# Changing a minibinder against an archaeal SCP2 domain-containing protein

The target is an SCP2 domain-containing protein from Archaea.

Target sequence, possibly a single domain: MKLAFGTQAWNEEYVKRLNSDPVMAEAGKGWGVGWNGDFIFQIDEVPVEKLQKAETMSEAELKQLAAKAGVSLEDAKKIQEEFKRVLKEYLKGKTIYAYVGLKDGKCTGMRLLKDPNEVQVGFKLIGPYDSWKKLAKAETDATKLVLTGKMKLQGDMSKIMRYIKATQQMGKVSSQVPTIFVDEYV

Starting binder: MRILTEEEYNRVMLLLFIYVFSGDEEKAREALEIADNAPESQREEYEEVAANKEKNKDKWFPR

In silico complex, binder last:
Amino acid sequence: MKLAFGTQAWNEEYVKRLNSDPVMAEAGKGWGVGWNGDFIFQIDEVPVEKLQKAETMSEAELKQLAAKAGVSLEDAKKIQEEFKRVLKEYLKGKTIYAYVGLKDGKCTGMRLLKDPNEVQVGFKLIGPYDSWKKLAKAETDATKLVLTGKMKLQGDMSKIMRYIKATQQMGKVSSQVPTIFVDEYV
Amino acid sequence: MRILTEEEYNRVMLLLFIYVFSGDEEKAREALEIADNAPESQREEYEEVAANKEKNKDKWFPR
């Protein structure tokens, strides 16, 4: 079953896979033990106009999109409802924020934030939607995006340097989630 | 020529990360030595990564 990137359903499946991955458990061992290893993921330049179009599709249009995306009409309707909620409750301008709890090789949760000030984190990873999409597809990795200036990383760099392998494994796991990028179908 | 192993790739990424954020030029040279044996496509990725520290890019990834 395919899940839409940017929804809580996608986030929950990613967390489940990450916490079942023995490579991540080993590579992330020690992260956040005795200090705040949690992240805000900040997604800028969200393609709001395309997502709004998907939000207003008729059932006939959803049938065509579902066939093209390889999902059932029922799942396409669920995705449409999920994006209505995301755009209404979590979108700030063209930006969406997610909290990601990381500790000792496990993800303690991943959820969208109505306000980034709801949480206290040790790290932020910031970049445009298109960079996040490439990262989620494992077409690049977060280290390369930061090094090329396509994402910004805030936090204690000495901690990050010790966990490059864990960072890469997180991207690998994300590419294994059966995923729809709604903007590609509208 | 051979594809870098995952361990070799991770080391290149770590060395370039240290170079970019600390300015330690020896780390860039170490990364270049590892990448010297990589296939063209992998070297192009490392050249892209090094481009933001462009000043001496050609010293580490000669054309």

All structures and binding outcomes here are computed predictions, not laboratory measurements.

1. Binder F21 rests against target M157 and M161, while binder E48 has no steady partner on the target. Is a variant with F to T at position 21 and E to S at position 48 worth pursuing? Result: No, it is predicted to bind worse, and it cannot be placed reliably on the target. Threonine may be too small to cover the two methionines, though the changes are not tested separately.

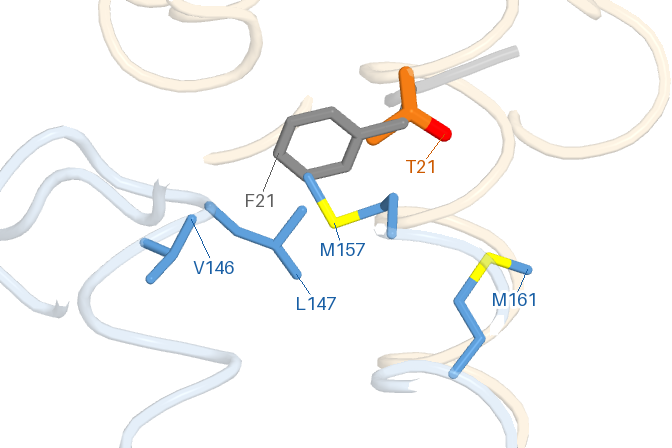
F to T at position 21, with the old side chain gray, the new one orange, and target residues, including M157 and M161, blue. Here and below, any dashes link polar atoms that lie close in one sampled model; the text goes by what most predictions agree on, which may be fewer bonds.

2. Binder M13 lies against target T143. Is it true that M to Q at position 13 would impair recognition? Result: True, predicted recognition suffers, and the binding geometry is uncertain. Glutamine is similar in length to methionine, so its polar amide is the likely problem, being costly to shield from water.

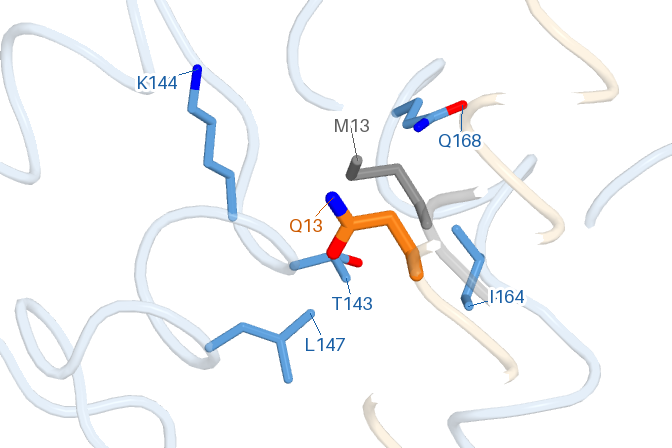
M to Q at position 13, near target T143, K144 and L147.

3. Binder Y9 hydrogen-bonds to target D141 and touches target Q168. Binder L16 grazes target L147, and binder F17 nestles among target L147, M157, I160 and M161. What happens to engagement with Y to F at position 9, L to Y at position 16 and F to Y at position 17? Result: Weaker engagement is predicted, with no dependable placement. Removing a bonding hydroxyl and adding one amid nonpolar side chains could both hurt.

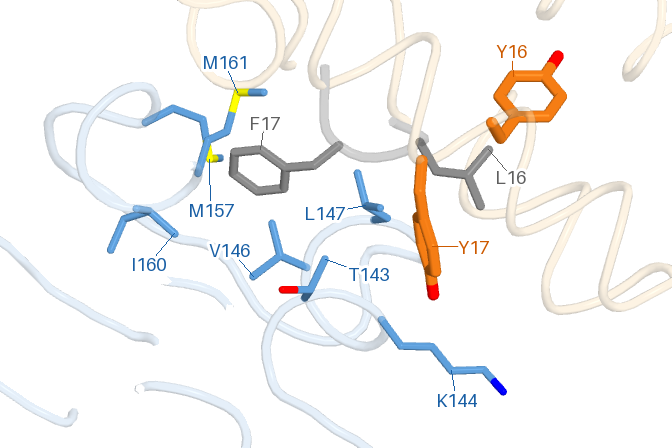
F to Y at position 17 and L to Y at position 16, near target L147, M157 and M161.

4. Binder Y9 meets target D141 and Q168, binder I18 meets target M161, and binder V49 meets target L147. Do Y to F at position 9, I to Y at position 18 and V to A at position 49 improve on the current lead? Result: No, this is a predicted step backward, without a trustworthy pose. The missing hydroxyl, a bulky new ring or alanine's short reach might each contribute.

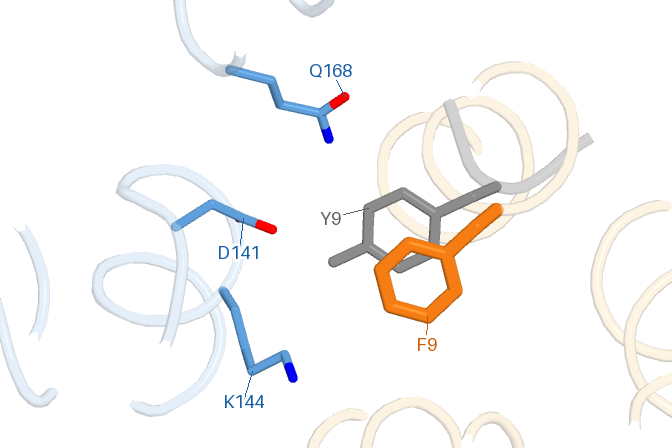
Y to F at position 9, overlaid on the earlier pose beside target D141, K144 and Q168.

5. Binder Y9 bonds to target D141, while binder F17 and I18 share target M161. Is it worth pursuing Y to Q at position 9, F to H at position 17 and I to E at position 18? Result: No, modelled binding is worse, and no clear arrangement emerges. Histidine and charged glutamate are probably poor partners for a methionine-rich surface.

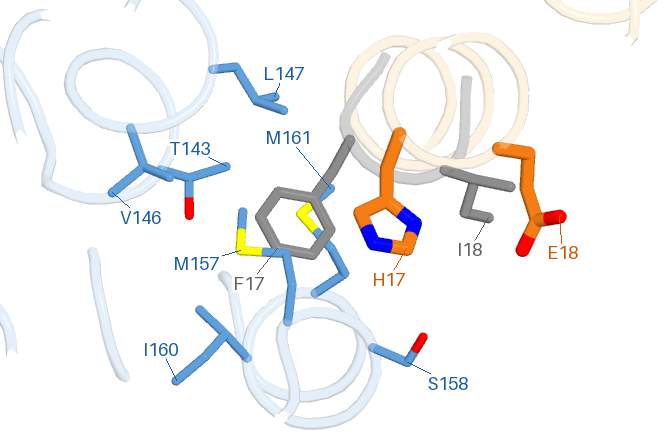
F to H at position 17 and I to E at position 18, near target M157, I160 and M161.

6. Neither R11 nor N52 of the binder touches the target consistently. Would R to E at position 11 and N to F at position 52 impair recognition? Result: Yes, recognition is predicted to weaken, leaving the binder's placement in doubt. The contacts do not explain this loss.

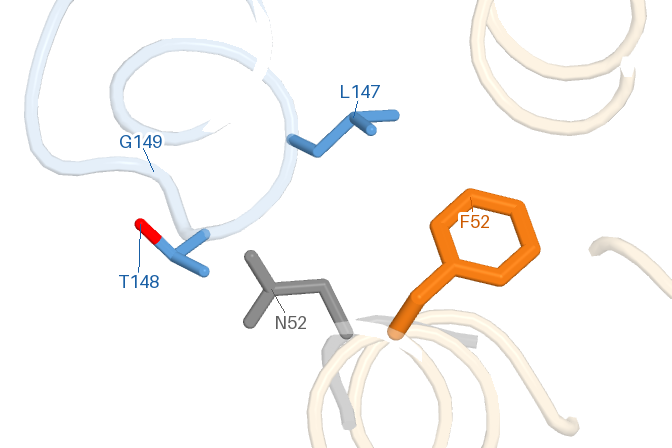
N to F at position 52, with target L147, T148 and G149.

7. Binder L14 presses against target M161 and I164, binder F17 occupies the same nonpolar patch, and the binder's loop residue P39 makes no lasting contact. How does engagement respond to L to R at position 14, F to L at position 17 and P to T at position 39? Result: It is expected to fall, and the complex is poorly defined. Arginine brings charge to a greasy surface and leucine offers less area than phenylalanine, so either could be responsible.

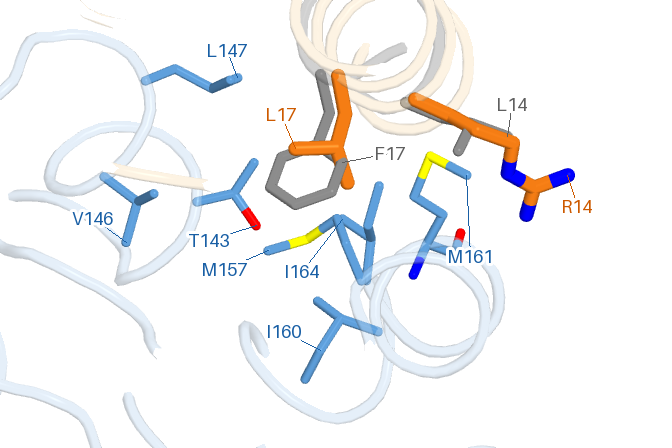
F to L at position 17 and L to R at position 14, near target L147, M161 and I164.

8. Binder Y9 reaches target D141, and binder L14 and F17 cover the patch around target M161. Is a variant with Y to K at position 9, L to R at position 14 and F to R at position 17 an improvement? Result: No, it is a computed setback, with no convincing pose. Lysine could in principle pair with aspartate, but two arginines on the nonpolar patch probably cost more.

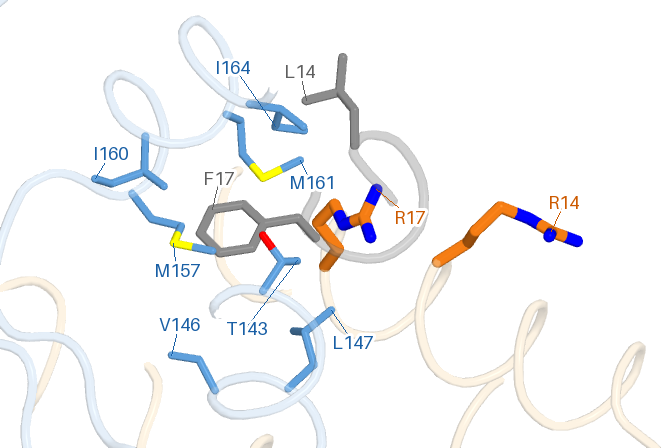
F to R at position 17 and L to R at position 14, near target M157, M161 and I164.

9. Binder E45 forms a salt bridge with target K144, and binder Y9 bonds to target D141. Are Y to F at position 9 and E to R at position 45 worth taking further? Result: No, predicted binding drops, and new contacts cannot be assigned. Phenylalanine lacks the bonding hydroxyl and arginine should repel lysine, so both polar links are probably lost.

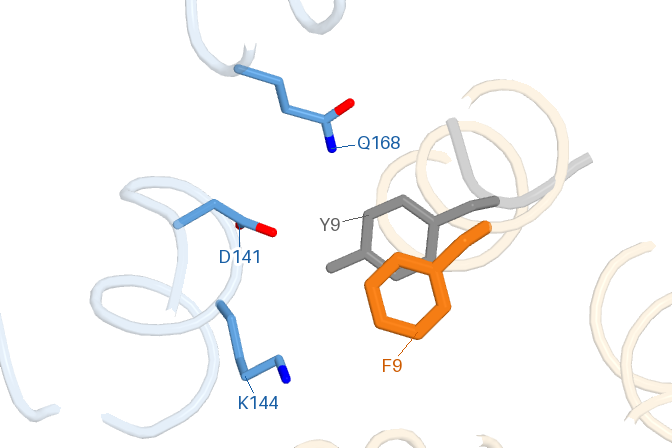
Y to F at position 9, superimposed on the earlier pose with target D141, K144 and Q168.

10. Binder L14 contacts target M161 and I164, whereas binder L16 only brushes target L147. Is it true that L to W at position 14 and L to E at position 16 would harm recognition? Result: True, modelled recognition declines, and the fit is unresolved. Tryptophan may be too bulky here, or glutamate may sit poorly beside the target's leucine.

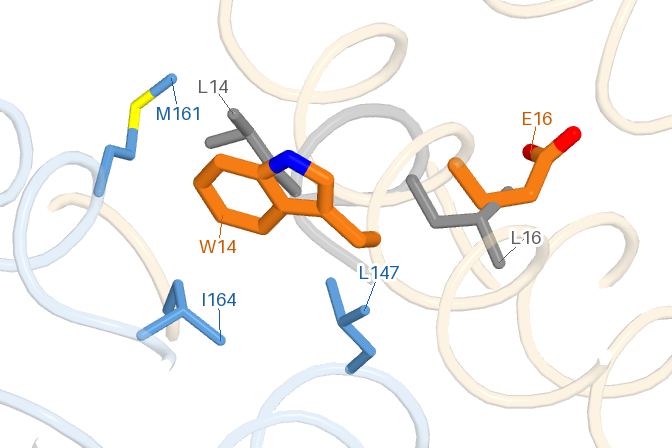
L to W at position 14 and L to E at position 16, with target L147, M161 and I164.

11. On the binder's third helix, E45 pairs with target K144 and V49 leans on target L147. What follows for engagement from E to D at position 45 and V to S at position 49? Result: Engagement is predicted to weaken, with no reliable geometry. Aspartate keeps the charge but may not reach the lysine, and serine offers little nonpolar surface.

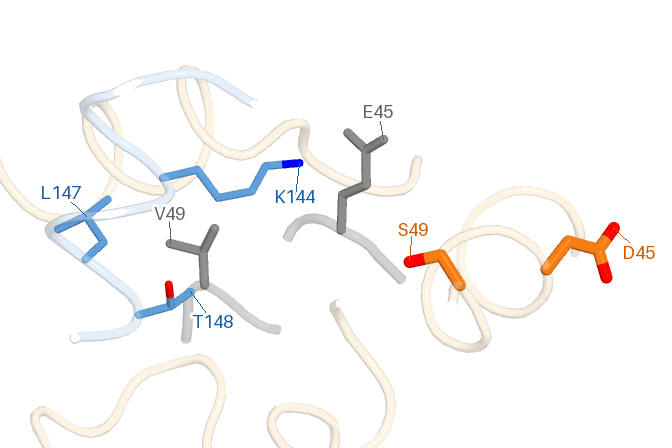
E to D at position 45 and V to S at position 49, overlaid on the earlier pose near target K144, L147 and T148.

12. Binder N10 hydrogen-bonds to target Q168, while binder R11 has no regular partner. Do N to D at position 10 and R to E at position 11 beat the current lead? Result: No, predicted binding is poorer and the pose uncertain, so the starting design remains the current lead. Aspartate might disturb a hydrogen bond that matters in this particular design, but neither change is isolated.

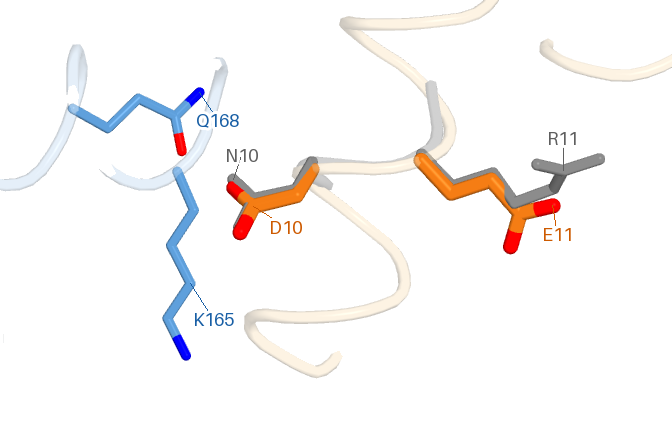
N to D at position 10 and R to E at position 11, overlaid on the earlier pose with target K165 and Q168.

13. Binder V49 touches target L147, while binder K59 and F61 make no steady contact. Is a variant with V to I at position 49, K to S at position 59 and F to E at position 61 worth pursuing? Result: Yes, it is predicted to bind better and becomes the current lead. Binder I49 reaches both L147 and T148 of the target. Binder S59 touches target V146, hydrogen-bonds to its backbone, and pairs backbone to backbone with target L153. Binder E61 makes backbone hydrogen bonds with target L153 and G155, and also bonds to and rests on target Q154. Unchanged binder residues join in, N56 at target L147 and W60 at target L153. The binder's tail apparently pairs with a target strand, supplying a second anchor, though no single change can claim the credit.

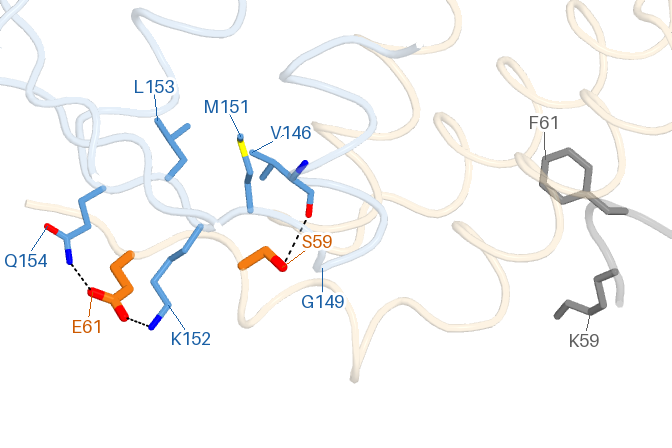
K to S at position 59 and F to E at position 61, with the old binder overlaid on the new pose near target V146, L153 and Q154.

14. In the current lead, binder N10 lies against target I164, and binder I3 sits in a loop without lasting contact. Would I to L at position 3 and N to D at position 10 impair recognition? Result: No, predicted recognition improves, and both changes are kept. Binder D10 still touches target I164 and binder L3 finds no partner, so the contacts leave the gain unexplained. Aspartate was part of a loss in variant 12, suggesting that its effect depends on the surrounding design.

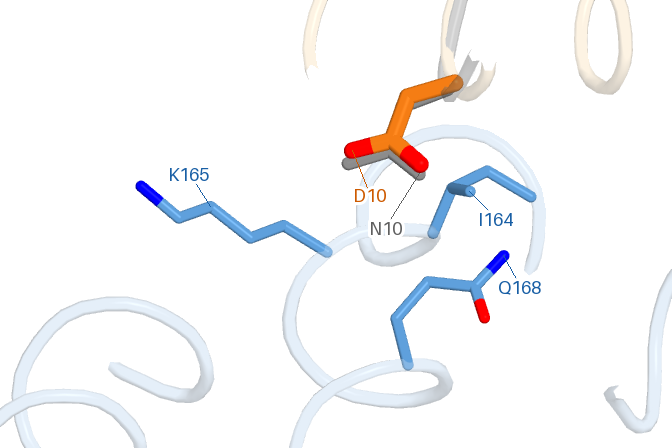
N to D at position 10, with target I164, K165 and Q168.

15. W60, in the binder's strand, covers target L153 and M157 and hydrogen-bonds to the backbone of target G155. What does W to I at position 60 do to engagement? Result: Stronger engagement is predicted, making this the current lead. Binder I60 fits against target V146 and M157. Binder F17 trades target T143 for L153, binder F21 trades target V146 for M161, and binder S59 gains a hydrogen bond to the backbone of target M151. Isoleucine is smaller and favors strands, which may let the interface settle enough to outweigh losing tryptophan's hydrogen bond.

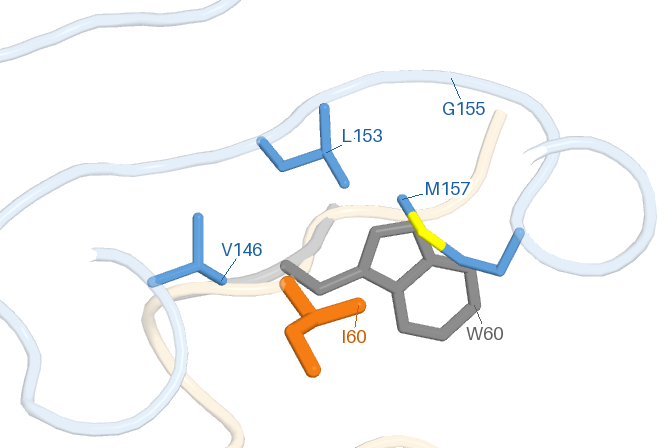
W to I at position 60, among target V146, L153, G155 and M157.

16. Binder V20 and N56 both touch target L147, with N56 also bonding to its backbone, and binder E61 runs along target L153, Q154 and G155. Do V to P at position 20, N to I at position 56 and E to Q at position 61 improve on the current lead? Result: No, predicted binding is far worse, with no credible pose, and the changes are dropped. Proline probably disrupts the first helix, and isoleucine's side chain cannot hydrogen-bond. Glutamine could retain the backbone pairing, but its own effect is unknown.

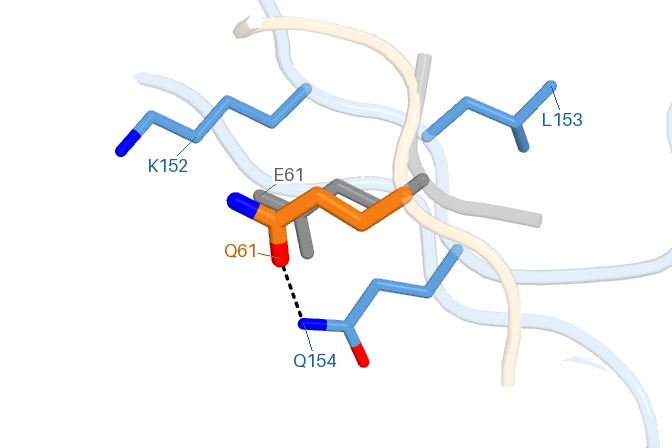
E to Q at position 61, beside target K152, L153 and Q154.

17. Binder F21 lies across target M157 and M161, while the binder's loop residue D36 has no stable contact. Are F to Y at position 21 and D to R at position 36 worth pursuing? Result: Yes, computed binding improves, and both carry forward. Binder Y21 meets the same methionines, and binder R36 gains no partner. Unlike threonine in variant 1, tyrosine preserves the aromatic ring, which may be why it is tolerated, but these contacts do not account for the gain.

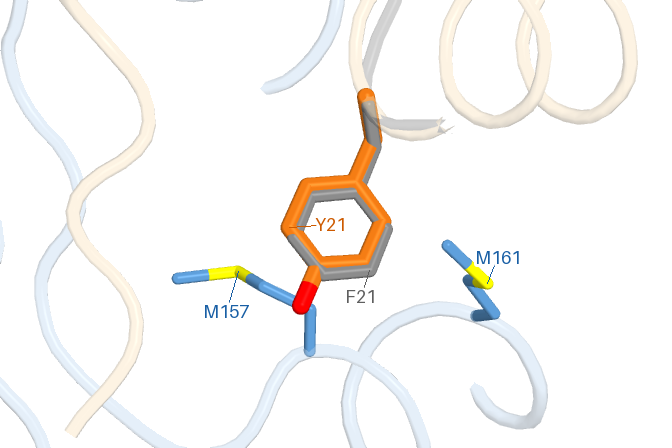
F to Y at position 21, with target M157 and M161.

18. Binder R11, P39 and K53 all lack steady target contacts. Is it true that R to E at position 11, P to T at position 39 and K to R at position 53 would impair recognition? Result: Not true; recognition is predicted to improve, and all three are kept. None of the new residues engages the target consistently. Binder N56 stops resting on target L147, and binder S59 loses its bond to target M151, so the contacts offer no explanation. The changes at positions 11 and 39 appeared in earlier losses, showing that a losing combination does not condemn each member.

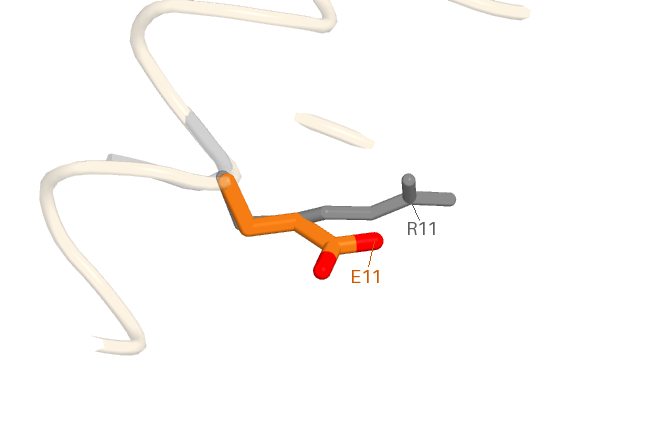
R to E at position 11, with no target residue close enough to draw.

Variant 18 is the best design overall, with a confidently modelled interface and far better predicted binding than the start. It combines the changes from variants 13, 14, 15, 17 and 18.

Final binder: MRLLTEEEYDEVMLLLFIYVYSGDEEKAREALEIARNATESQREEYEEIAANREKNKDSIEPR

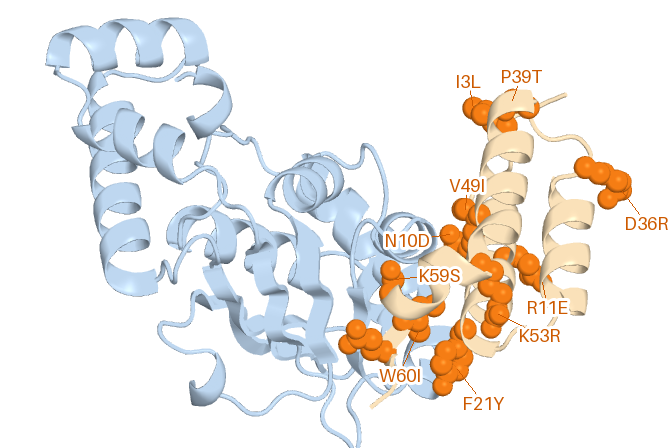
The whole final complex, with the target pale blue, the binder pale orange, and side chains that differ from the start as orange spheres.

What, then, does this target want? The predictions favor a nonpolar helical face over target T143, L147, M157, I160, M161 and I164. On the binder, that means F17 at the center, M13, L14, I18 and V20 around it, and an aromatic ring at position 21, with I49 reaching target L147 and T148 from the third helix. At the polar rim, they favor binder Y9 bonding to target D141, and binder glutamates at positions 45 and 6 pairing with target K144 and K172, respectively.

They also favor a tail that pairs with the backbone of target L153 and G155. Here the binder uses small S59, branched I60 in preference to tryptophan, and E61, which in the final model also forms a salt bridge with target K152. Binder N56 and R63 add hydrogen bonds on either side.

The predictions argue against glutamine at binder position 13. Less directly, because these changes come in groups, they discourage charge on the nonpolar face, smaller side chains at positions 21 and 49, losing the Y9 hydroxyl, shortening E45 or reversing its charge, and proline within the first helix.